The target is a helix-turn-helix transcriptional regulator from Hyphobacterium.

Target sequence (residues named without a prefix): MTPDFLLTPKQAARYLNLAEISLAKWRVDGTGPEYFKLGRAVRYRVDSLDAWLEERLQRSTSETRPANR

Starting antibody Fv (heavy-chain residues marked H:, light-chain residues L:, each chain numbered sequentially): VH: QVQLVQSGAEVKKPGSSVKVSCKASGGTSSRGKISWVRQAPGQGLEWMGGILPVVGAANYAQKFQGRVTITADESTSTAYMELSSLRSEDTAVYYCARFPRYEHTDGGITFKLKDIWGQGTTVTVSS VL: QSALTQPASVSASPGQSITISCTGTSSDIGSYGYVSWYQQHPGKAPKLLIFDVSKRPSGVSHRFSGSKSGNTASLTISGLQAEDEADYYCSSKTNNNTVVFGTGTKVTVL

Predicted structure:
Amino acid sequence: MTPDFLLTPKQAARYLNLAEISLAKWRVDGTGPEYFKLGRAVRYRVDSLDAWLEERLQRSTSETRPANR
Amino acid sequence: QVQLVQSGAEVKKPGSSVKVSCKASGGTSSRGKISWVRQAPGQGLEWMGGILPVVGAANYAQKFQGRVTITADESTSTAYMELSSLRSEDTAVYYCARFPRYEHTDGGITFKLKDIWGQGTTVTVSS
Amino acid sequence: QSALTQPASVSASPGQSITISCTGTSSDIGSYGYVSWYQQHPGKAPKLLIFDVSKRPSGVSHRFSGSKSGNTASLTISGLQAEDEADYYCSSKTNNNTVVFGTGTKVTVL
Repeated sequence: MTPDFLLTPKQAARYLNLAEISLAKWRVDGTGPEYFKLGRAVRYRVDSLDAWLEERLQRSTSETRPANR
Repeated sequence: QVQLVQSGAEVKKPGSSVKVSCKASGGTSSRGKISWVRQAPGQGLEWMGGILPVVGAANYAQKFQGRVTITADESTSTAYMELSSLRSEDTAVYYCARFPRYEHTDGGITFKLKDIWGQGTTVTVSS
Repeated sequence: QSALTQPASVSASPGQSITISCTGTSSDIGSYGYVSWYQQHPGKAPKLLIFDVSKRPSGVSHRFSGSKSGNTASLTISGLQAEDEADYYCSSKTNNNTVVFGTGTKVTVL
């Protein structure tokens, strides 16, 4: 169990090991991690970055999940 | 495989400070959060604070605010916890821990939360 | 921030089920789905059993399950075994972006 951290776009890019411009593009396209604004400042919660990564994770070929409805 | 190795036991006098190290080795999950947790003899677990080493951001429990400093040296994969103005009540085992959510494999990145704890560092504060 | 309240001890015979409560406030358990449970045998570091209220890490027995309702989280150990004799701690994120542990519960297998 760990607390959440608020990151600037530069810090978030470093956390994800991605270019900062990729995050900026995704904010425009609406396809990246959740973010919010404090005035003009963009901030990312680490928990939101982790959730975004989880949605993009590739499952092992040996793992099977039941269908959900 | 990631391991967390902590510095050795320490005996300290009241009013002094202690700095415990926690070195990560053998893994790829070094960018994640590190927590510091202590346990006094016969007592429960107590969260002290944590750090996100890749950016140097740290949070502290209110009880320790002003007495604890948590830092990280990314170049050596080592985190530090320094507790100042020691009292007899600070006698405890101090643990560092990580909770990585991802594992990199040949099949890609998988979600597999795994707790990793250091072996603990006993700090004894006595006159 | 006060520790989350757990019963000091719980005991049962092998094969029985037990439930350990963990009570906080609307400022922690009541507001967040970030409840964890830890098992600790004497002289050892804690081991994560449950995260995010009800999820099990890889390698943790399905005998361990978690839930919450309101300000109270619960850990259930079904099919109690001798090796389950240990101390158990809950934890939660708080609205101050910190972590708080519960007071701990000693489980005794009769």

Every structure and outcome here comes from computer prediction, and nothing was measured in a laboratory.

What happens when L:K55→R is made in CDR-L2?

Result: The variant is predicted to bind about as well as the starting design, which remains the running best. The lysine has no consistent partner, whereas the arginine forms a salt bridge with the target's E54 as the binder moves a little. An added charge pair need not improve the interface as a whole.

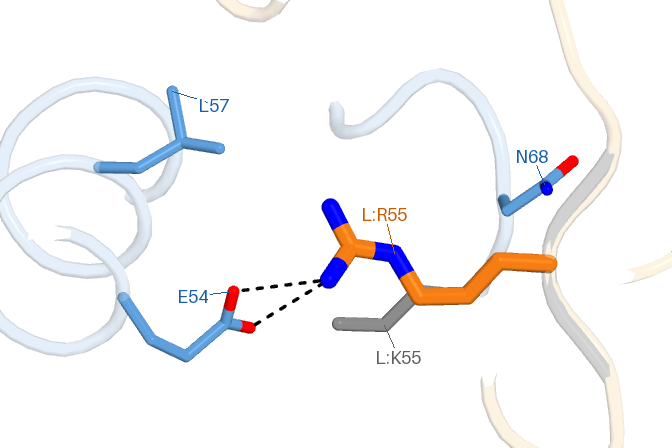
L:K55→R near target E54, L57 and N68, with the old binder overlaid on the new pose; in the close-ups, old side chains are gray, new ones orange and target residues blue. In every panel, a dashed line is a polar contact in that particular model; the description keeps to bonds found in a majority of the models.

How does L:S92→E, in CDR-L3, fare?

Result: The calculation shows no clear preference, and the swap is dropped. Neither side chain holds on to the target, but the binder repositions. H:R31 and H:H104 gain hydrogen bonds to N17, while H:K33 loses its links to P3, V46 and D47. These changes may roughly cancel.

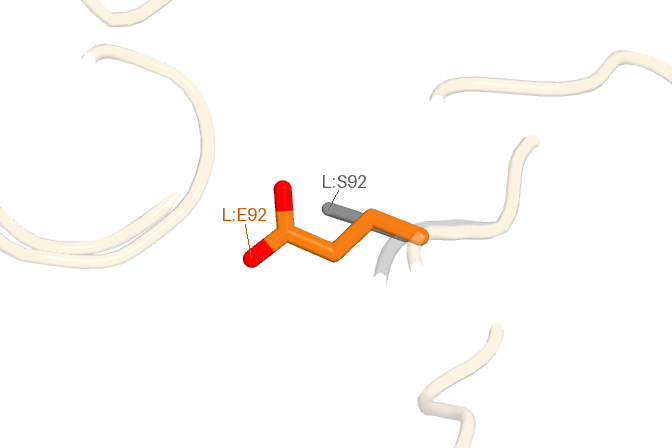
L:S92→E, with the old binder overlaid on the new pose and no target residue near enough to draw.

What comes of combining H:N59→D in CDR-H2, H:F111→L in CDR-H3 and L:Y34→R in CDR-L1?

Result: This is a poorer predicted binder and is set aside. Beforehand, H:N59 grazes P3, D4 and F5, H:F111 rests against E54, and L:Y34 just reaches D47. The variant cannot be placed reliably, so its contacts are unknown. An aspartate near the acidic D4 could be unwelcome, but no single swap can be blamed.

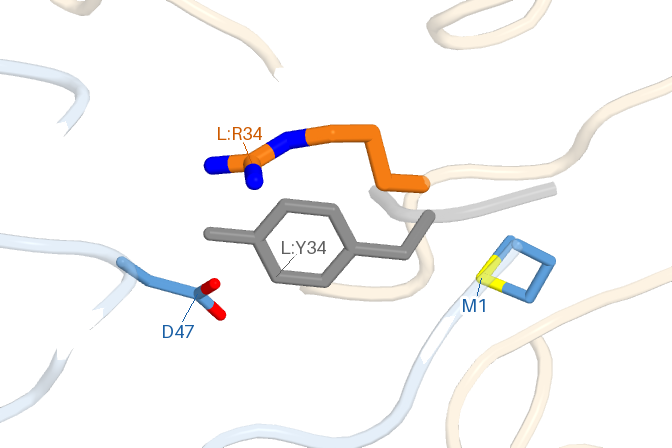
L:Y34→R near target M1 and D47, with the variant overlaid on the earlier design's pose.

What does H:D115→E do in CDR-H3?

Result: The calculation favors it, and it becomes the running best. The swap keeps the charge and adds one methylene, and neither residue makes a lasting target contact here. Elsewhere, H:R101 gains packing and a backbone hydrogen bond with Y15, L:Y34 settles against D47, and H:I109 leaves L57. The benefit may come indirectly, through the loop's shape.

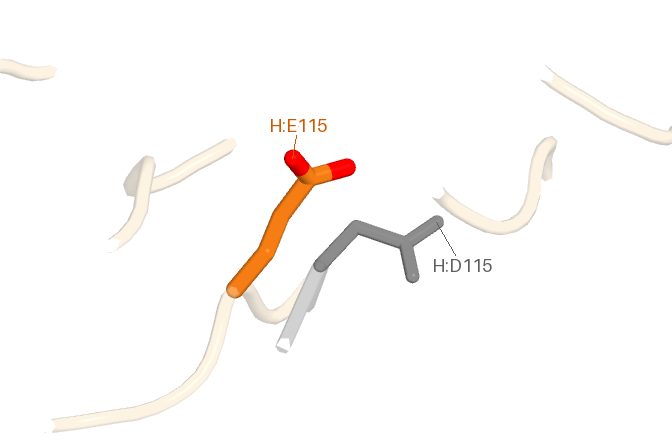
H:D115→E, with no target residue near enough to draw.

Does L:K93→G, in CDR-L3, make a difference?

Result: Predicted binding is essentially unchanged, and the lysine stays. It forms salt bridges with D4 and D47 but also lies near the positive R45. Glycine gives up attraction and repulsion together, which may explain why the net effect is so small.

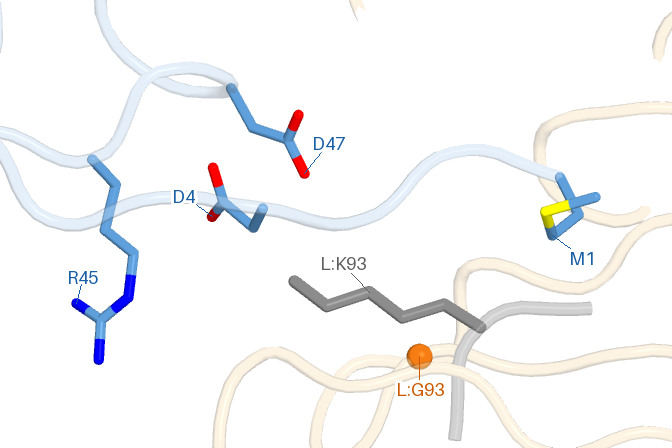
L:K93→G near target M1, D4, R45 and D47.

What follows from H:L52→M in CDR-H2?

Result: The variant is disfavored by the calculation, so leucine is retained. H:L52 nestles against F5, L7 and Y15, a hydrophobic patch joining a target strand to a helix. With methionine, no dependable binding arrangement emerges. Both side chains are nonpolar, so the patch probably needs leucine's compact, branched shape as well.

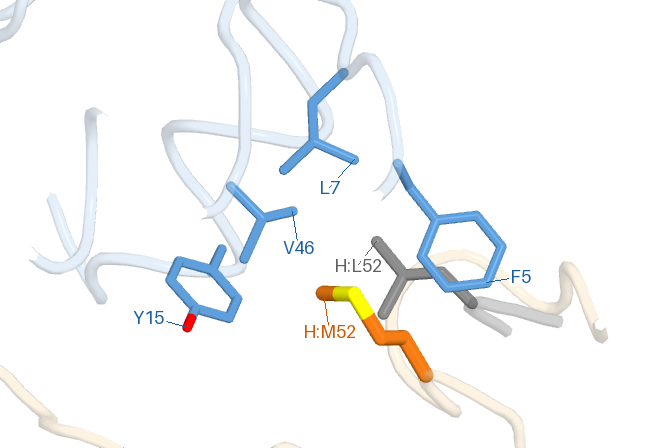
H:L52→M near target F5, L7, Y15 and V46.

How do H:L52→G, H:H104→L in CDR-H3 and L:T98→Y in CDR-L3 work together?

Result: They give a much poorer predicted binder, and none is kept. In the running best, H:H104 touches L18 and hydrogen-bonds to N17 through its own backbone, while L:T98 has no regular partner. The variant's placement is too uncertain to read. Stripping the side chain that covers F5, L7 and Y15 is a plausible cause, though the other swaps may contribute.

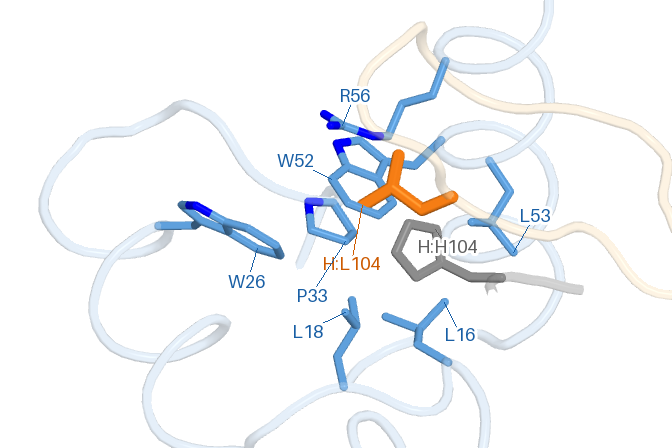
H:H104→L near target L16, L18, W52 and L53, with the variant overlaid on the earlier design's pose.

What is the effect of H:A57→V in CDR-H2, together with H:H104→F and L:Y34→K?

Result: The variant is a much better predicted binder and takes over as the running best. Where alanine only brushes F5, valine lies against both F5 and L7. H:F104 trades the histidine's contacts with N17 and L18 for the helix residue L53. L:K34 rests on D47 as the tyrosine did, and H:F111 additionally reaches L57. Fuller coverage of hydrophobic surface is a likely explanation, but the credit belongs to the three swaps jointly.

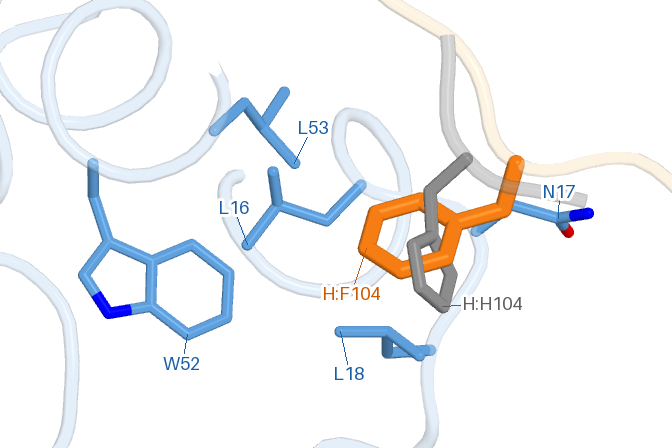
H:H104→F near target L16, N17, L18, W52 and L53.

Where do H:G50→M in CDR-H2, H:F111→V and L:V99→F in CDR-L3 lead?

Result: The calculation disfavors the set, leaving the running best in place. Methionine meets F5 more fully than glycine does, but H:V111 loses the phenylalanine's hold on E54 and L57, and L:F99 loses the valine's on M1, T2 and P3. The binder slides, drawing H:K33 away from P3, F5 and V46. Valine may be too short for its site, and phenylalanine too bulky beside the target's N-terminus.

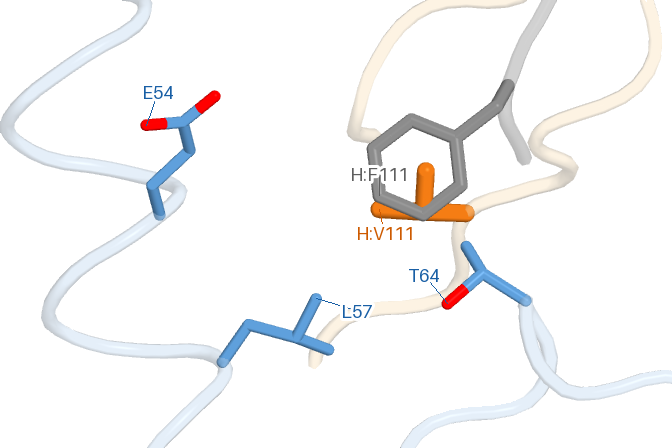
H:F111→V near target E54, L57 and T64.

What about H:S35→A in CDR-H1, along with H:L52→Y and L:N97→S in CDR-L3?

Result: This variant is strongly disfavored by the calculation and is discarded. H:A35 loses the serine's faint contact with M1 and P3. H:Y52 still meets F5 and Y15 but exchanges L7 for V46. L:S97 touches F5 and hydrogen-bonds to D47, in place of the asparagine's backbone-to-backbone bond with D4. The binder is displaced, and H:K33 parts from P3, V46 and D47. The new contacts apparently do not make up for the original fit.

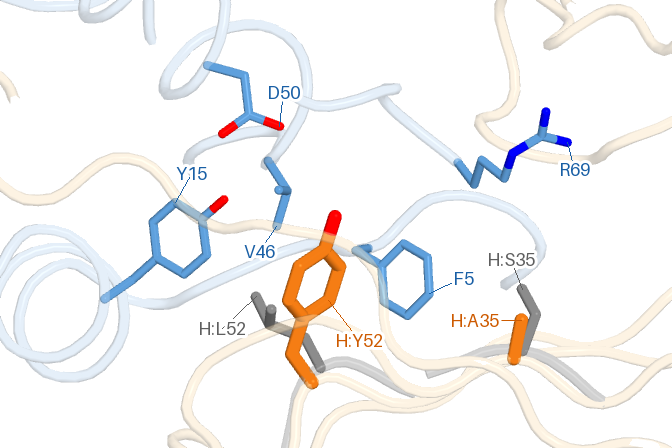
H:L52→Y and H:S35→A near target F5, Y15, V46 and D50, with the old binder overlaid on the new pose.

How does the design respond to H:F104→H and H:I109→T in CDR-H3, plus L:N97→D?

Result: It becomes a poorer predicted binder, so the swaps are not carried forward. The binder adopts another orientation. H:H104 regains N17 and L18 while still touching L53, and H:T109 skims E63 where isoleucine skimmed L53, R56 and L57. L:D97 gives up the backbone bond to D4, lies against F5 and brings its negative charge near D50. That repulsion could be part of the cost.

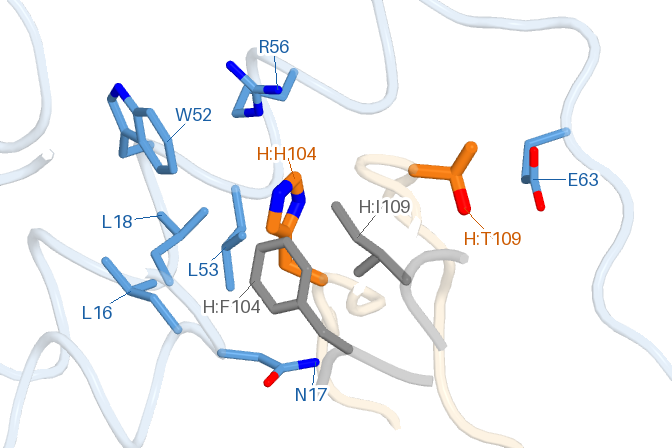
H:F104→H and H:I109→T near target N17, L18, L53, R56 and E63.

What does H:F104→W do on its own?

Result: The two designs come out about level in the calculation, and phenylalanine stays. Tryptophan keeps L53 and extends to W52 and R56. H:F102's precursor, H:Y102, gains E54 and L57, but H:F111 lets go of L57 and H:F99 of M1. The larger ring seems to fit, rearranging contacts without a net gain.

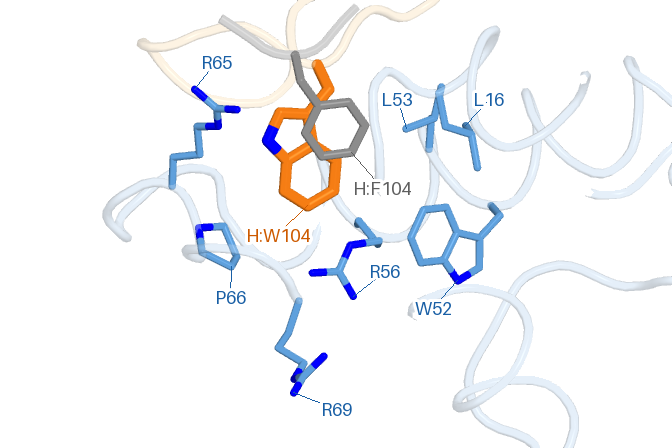
H:F104→W near target L16, W52, L53 and R56.

What happens with H:V55→F in CDR-H2, H:F99→E in CDR-H3 and L:K93→W?

Result: A much poorer predicted binder results, and the running best stands. The original residues meet Q11 and R14 (H:V55), M1 (H:F99), and D4 and D47 (L:K93). No trustworthy complex is predicted for the variant. Glycine was tolerated at L:93, so lost salt bridges alone are an unlikely explanation. Added bulk, or a charge beside the nonpolar M1, may matter more.

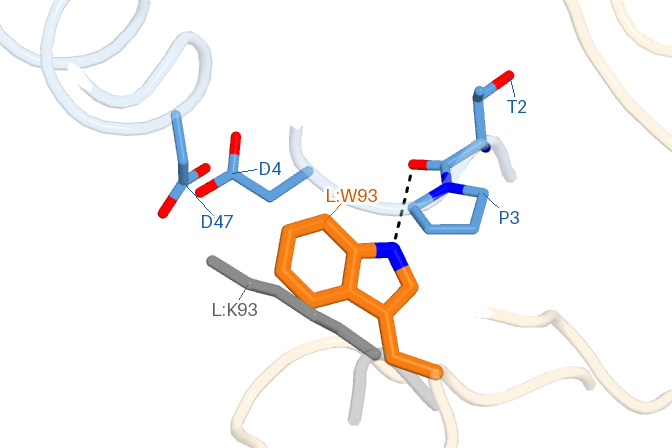
L:K93→W near target T2, P3, D4 and D47.

How do H:K33→Y in CDR-H1, H:G50→R and H:V55→I compare with the running best?

Result: The calculation disfavors them by a wide margin, and they are dropped. H:K33 hydrogen-bonds to the P3 backbone, lies along F5 and V46, and pairs with D47, whereas tyrosine manages only glancing contact with F5 and V46. H:R50 finds no partner, and H:I55 moves from Q11 and R14 to L7. As the binder shifts, H:L52 loses F5 and L7, and H:W47 loses P3. Removing the lysine and crowding the former glycine site could both disturb this core.

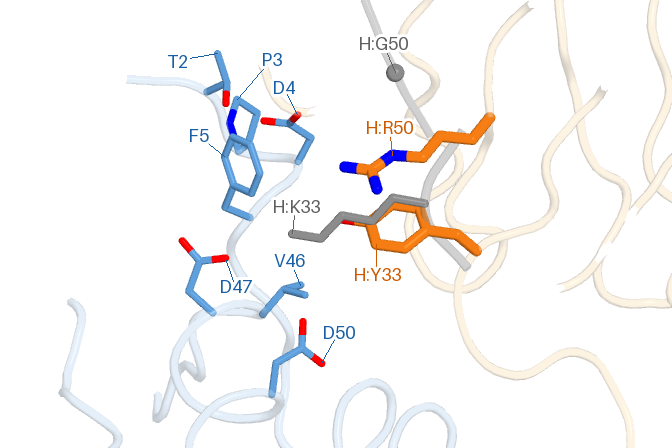
H:K33→Y and H:G50→R near target P3, D4, F5, V46 and D47.

What comes of H:A58→T in CDR-H2, H:Y102→F in CDR-H3 and L:K55→R?

Result: The variant is a better predicted binder and becomes the running best. H:T58, like the alanine, only grazes F5. Without its hydroxyl, the H:102 ring keeps L53 and trades the acidic D50 for Y15, a setting that should suit a nonpolar ring. At L:55, both lysine and arginine now pair with E54. H:R31 also gains a hydrogen bond to the Y15 backbone, and H:F104 reaches L16. The arginine alone made no clear difference in the starting design, but the individual contributions here are unresolved.

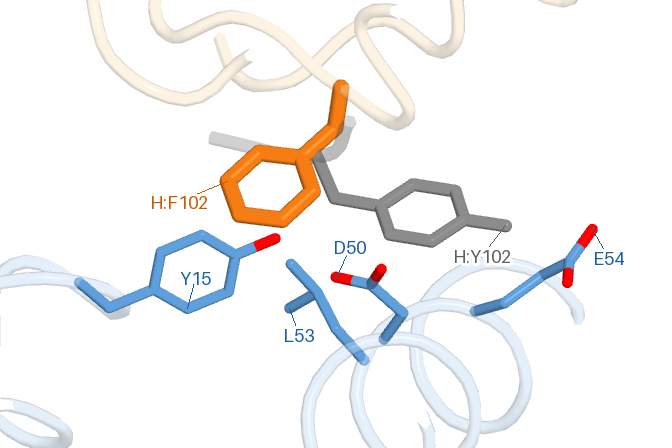
H:Y102→F near target Y15, D50, L53 and E54.

What does H:I109→V change?

Result: The calculation rates it much the same, and isoleucine is retained. Either branched side chain rests on L57, so the extra carbon seems dispensable. Nearby, H:F102 moves from Y15 to D50, E54 and L57, while H:F111 loses L57.

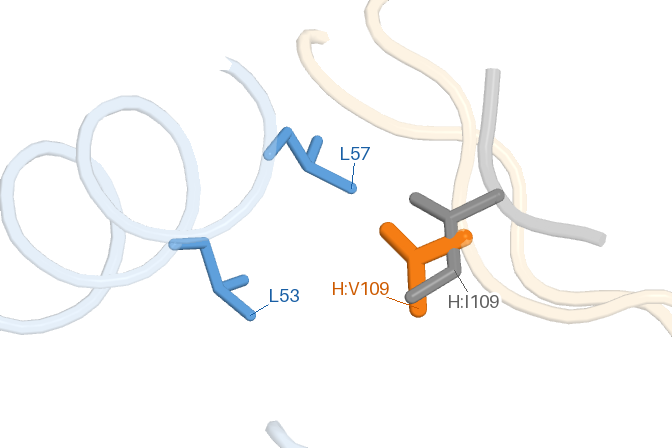
H:I109→V near target L53 and L57.

The best design overall carries H:A57→V, H:A58→T, H:Y102→F, H:H104→F, H:D115→E, L:Y34→K and L:K55→R. It is a much better predicted binder than the starting design, with a confidently modelled interface.

Final sequence: VH: QVQLVQSGAEVKKPGSSVKVSCKASGGTSSRGKISWVRQAPGQGLEWMGGILPVVGVTNYAQKFQGRVTITADESTSTAYMELSSLRSEDTAVYYCARFPRFEFTDGGITFKLKEIWGQGTTVTVSS VL: QSALTQPASVSASPGQSITISCTGTSSDIGSYGKVSWYQQHPGKAPKLLIFDVSRRPSGVSHRFSGSKSGNTASLTISGLQAEDEADYYCSSKTNNNTVVFGTGTKVTVL

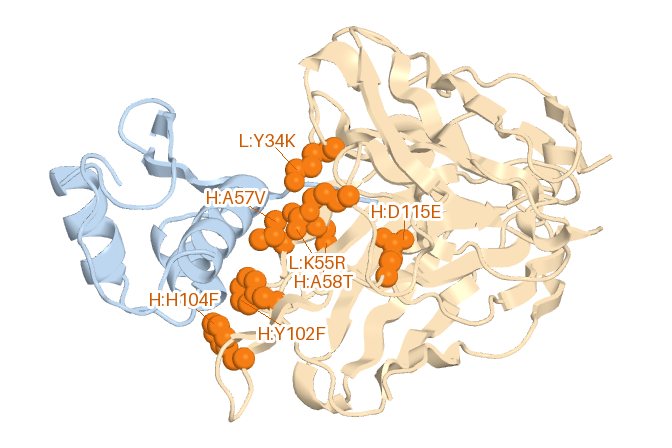
The whole final complex, with the target pale blue, the binder pale orange and the side chains that differ from the start as orange spheres.

On this target, the predictions favor compact nonpolar side chains over the patch formed by F5, L7 and Y15. Leucine at H:52 has the most direct support, since even methionine is disfavored there. Valine at H:57 extends the coverage, and valines at H:54 and H:55 lie along the helix bearing Q11, R14 and Y15.

Around L53 and L57, the favored design uses aromatic rings at H:102 and H:111, with another at H:104 beside L16 and N17. This region appears more forgiving, accepting tryptophan at H:104 and valine at H:109 without predicted gain.

The target's N-terminal stretch is held by H:W47, L:Y38 and L:V99, with hydrogen bonds from H:N59 and L:N97 to the D4 backbone. Glutamate is favored over aspartate at H:115, and in the final model it bonds to the M1 backbone. Positive side chains meet the acidic residues, H:K33 at D47 and H:R101 and L:R55 at E54, although adding or removing salt bridges does not reliably change predicted binding.

The predictions argue against replacing H:L52. More tentatively, because these swaps were tried only in combination, they also argue against losing H:K33, shrinking H:F111, putting bulky residues at H:50, H:55 or L:99, and placing new negative charges near D4 or D50.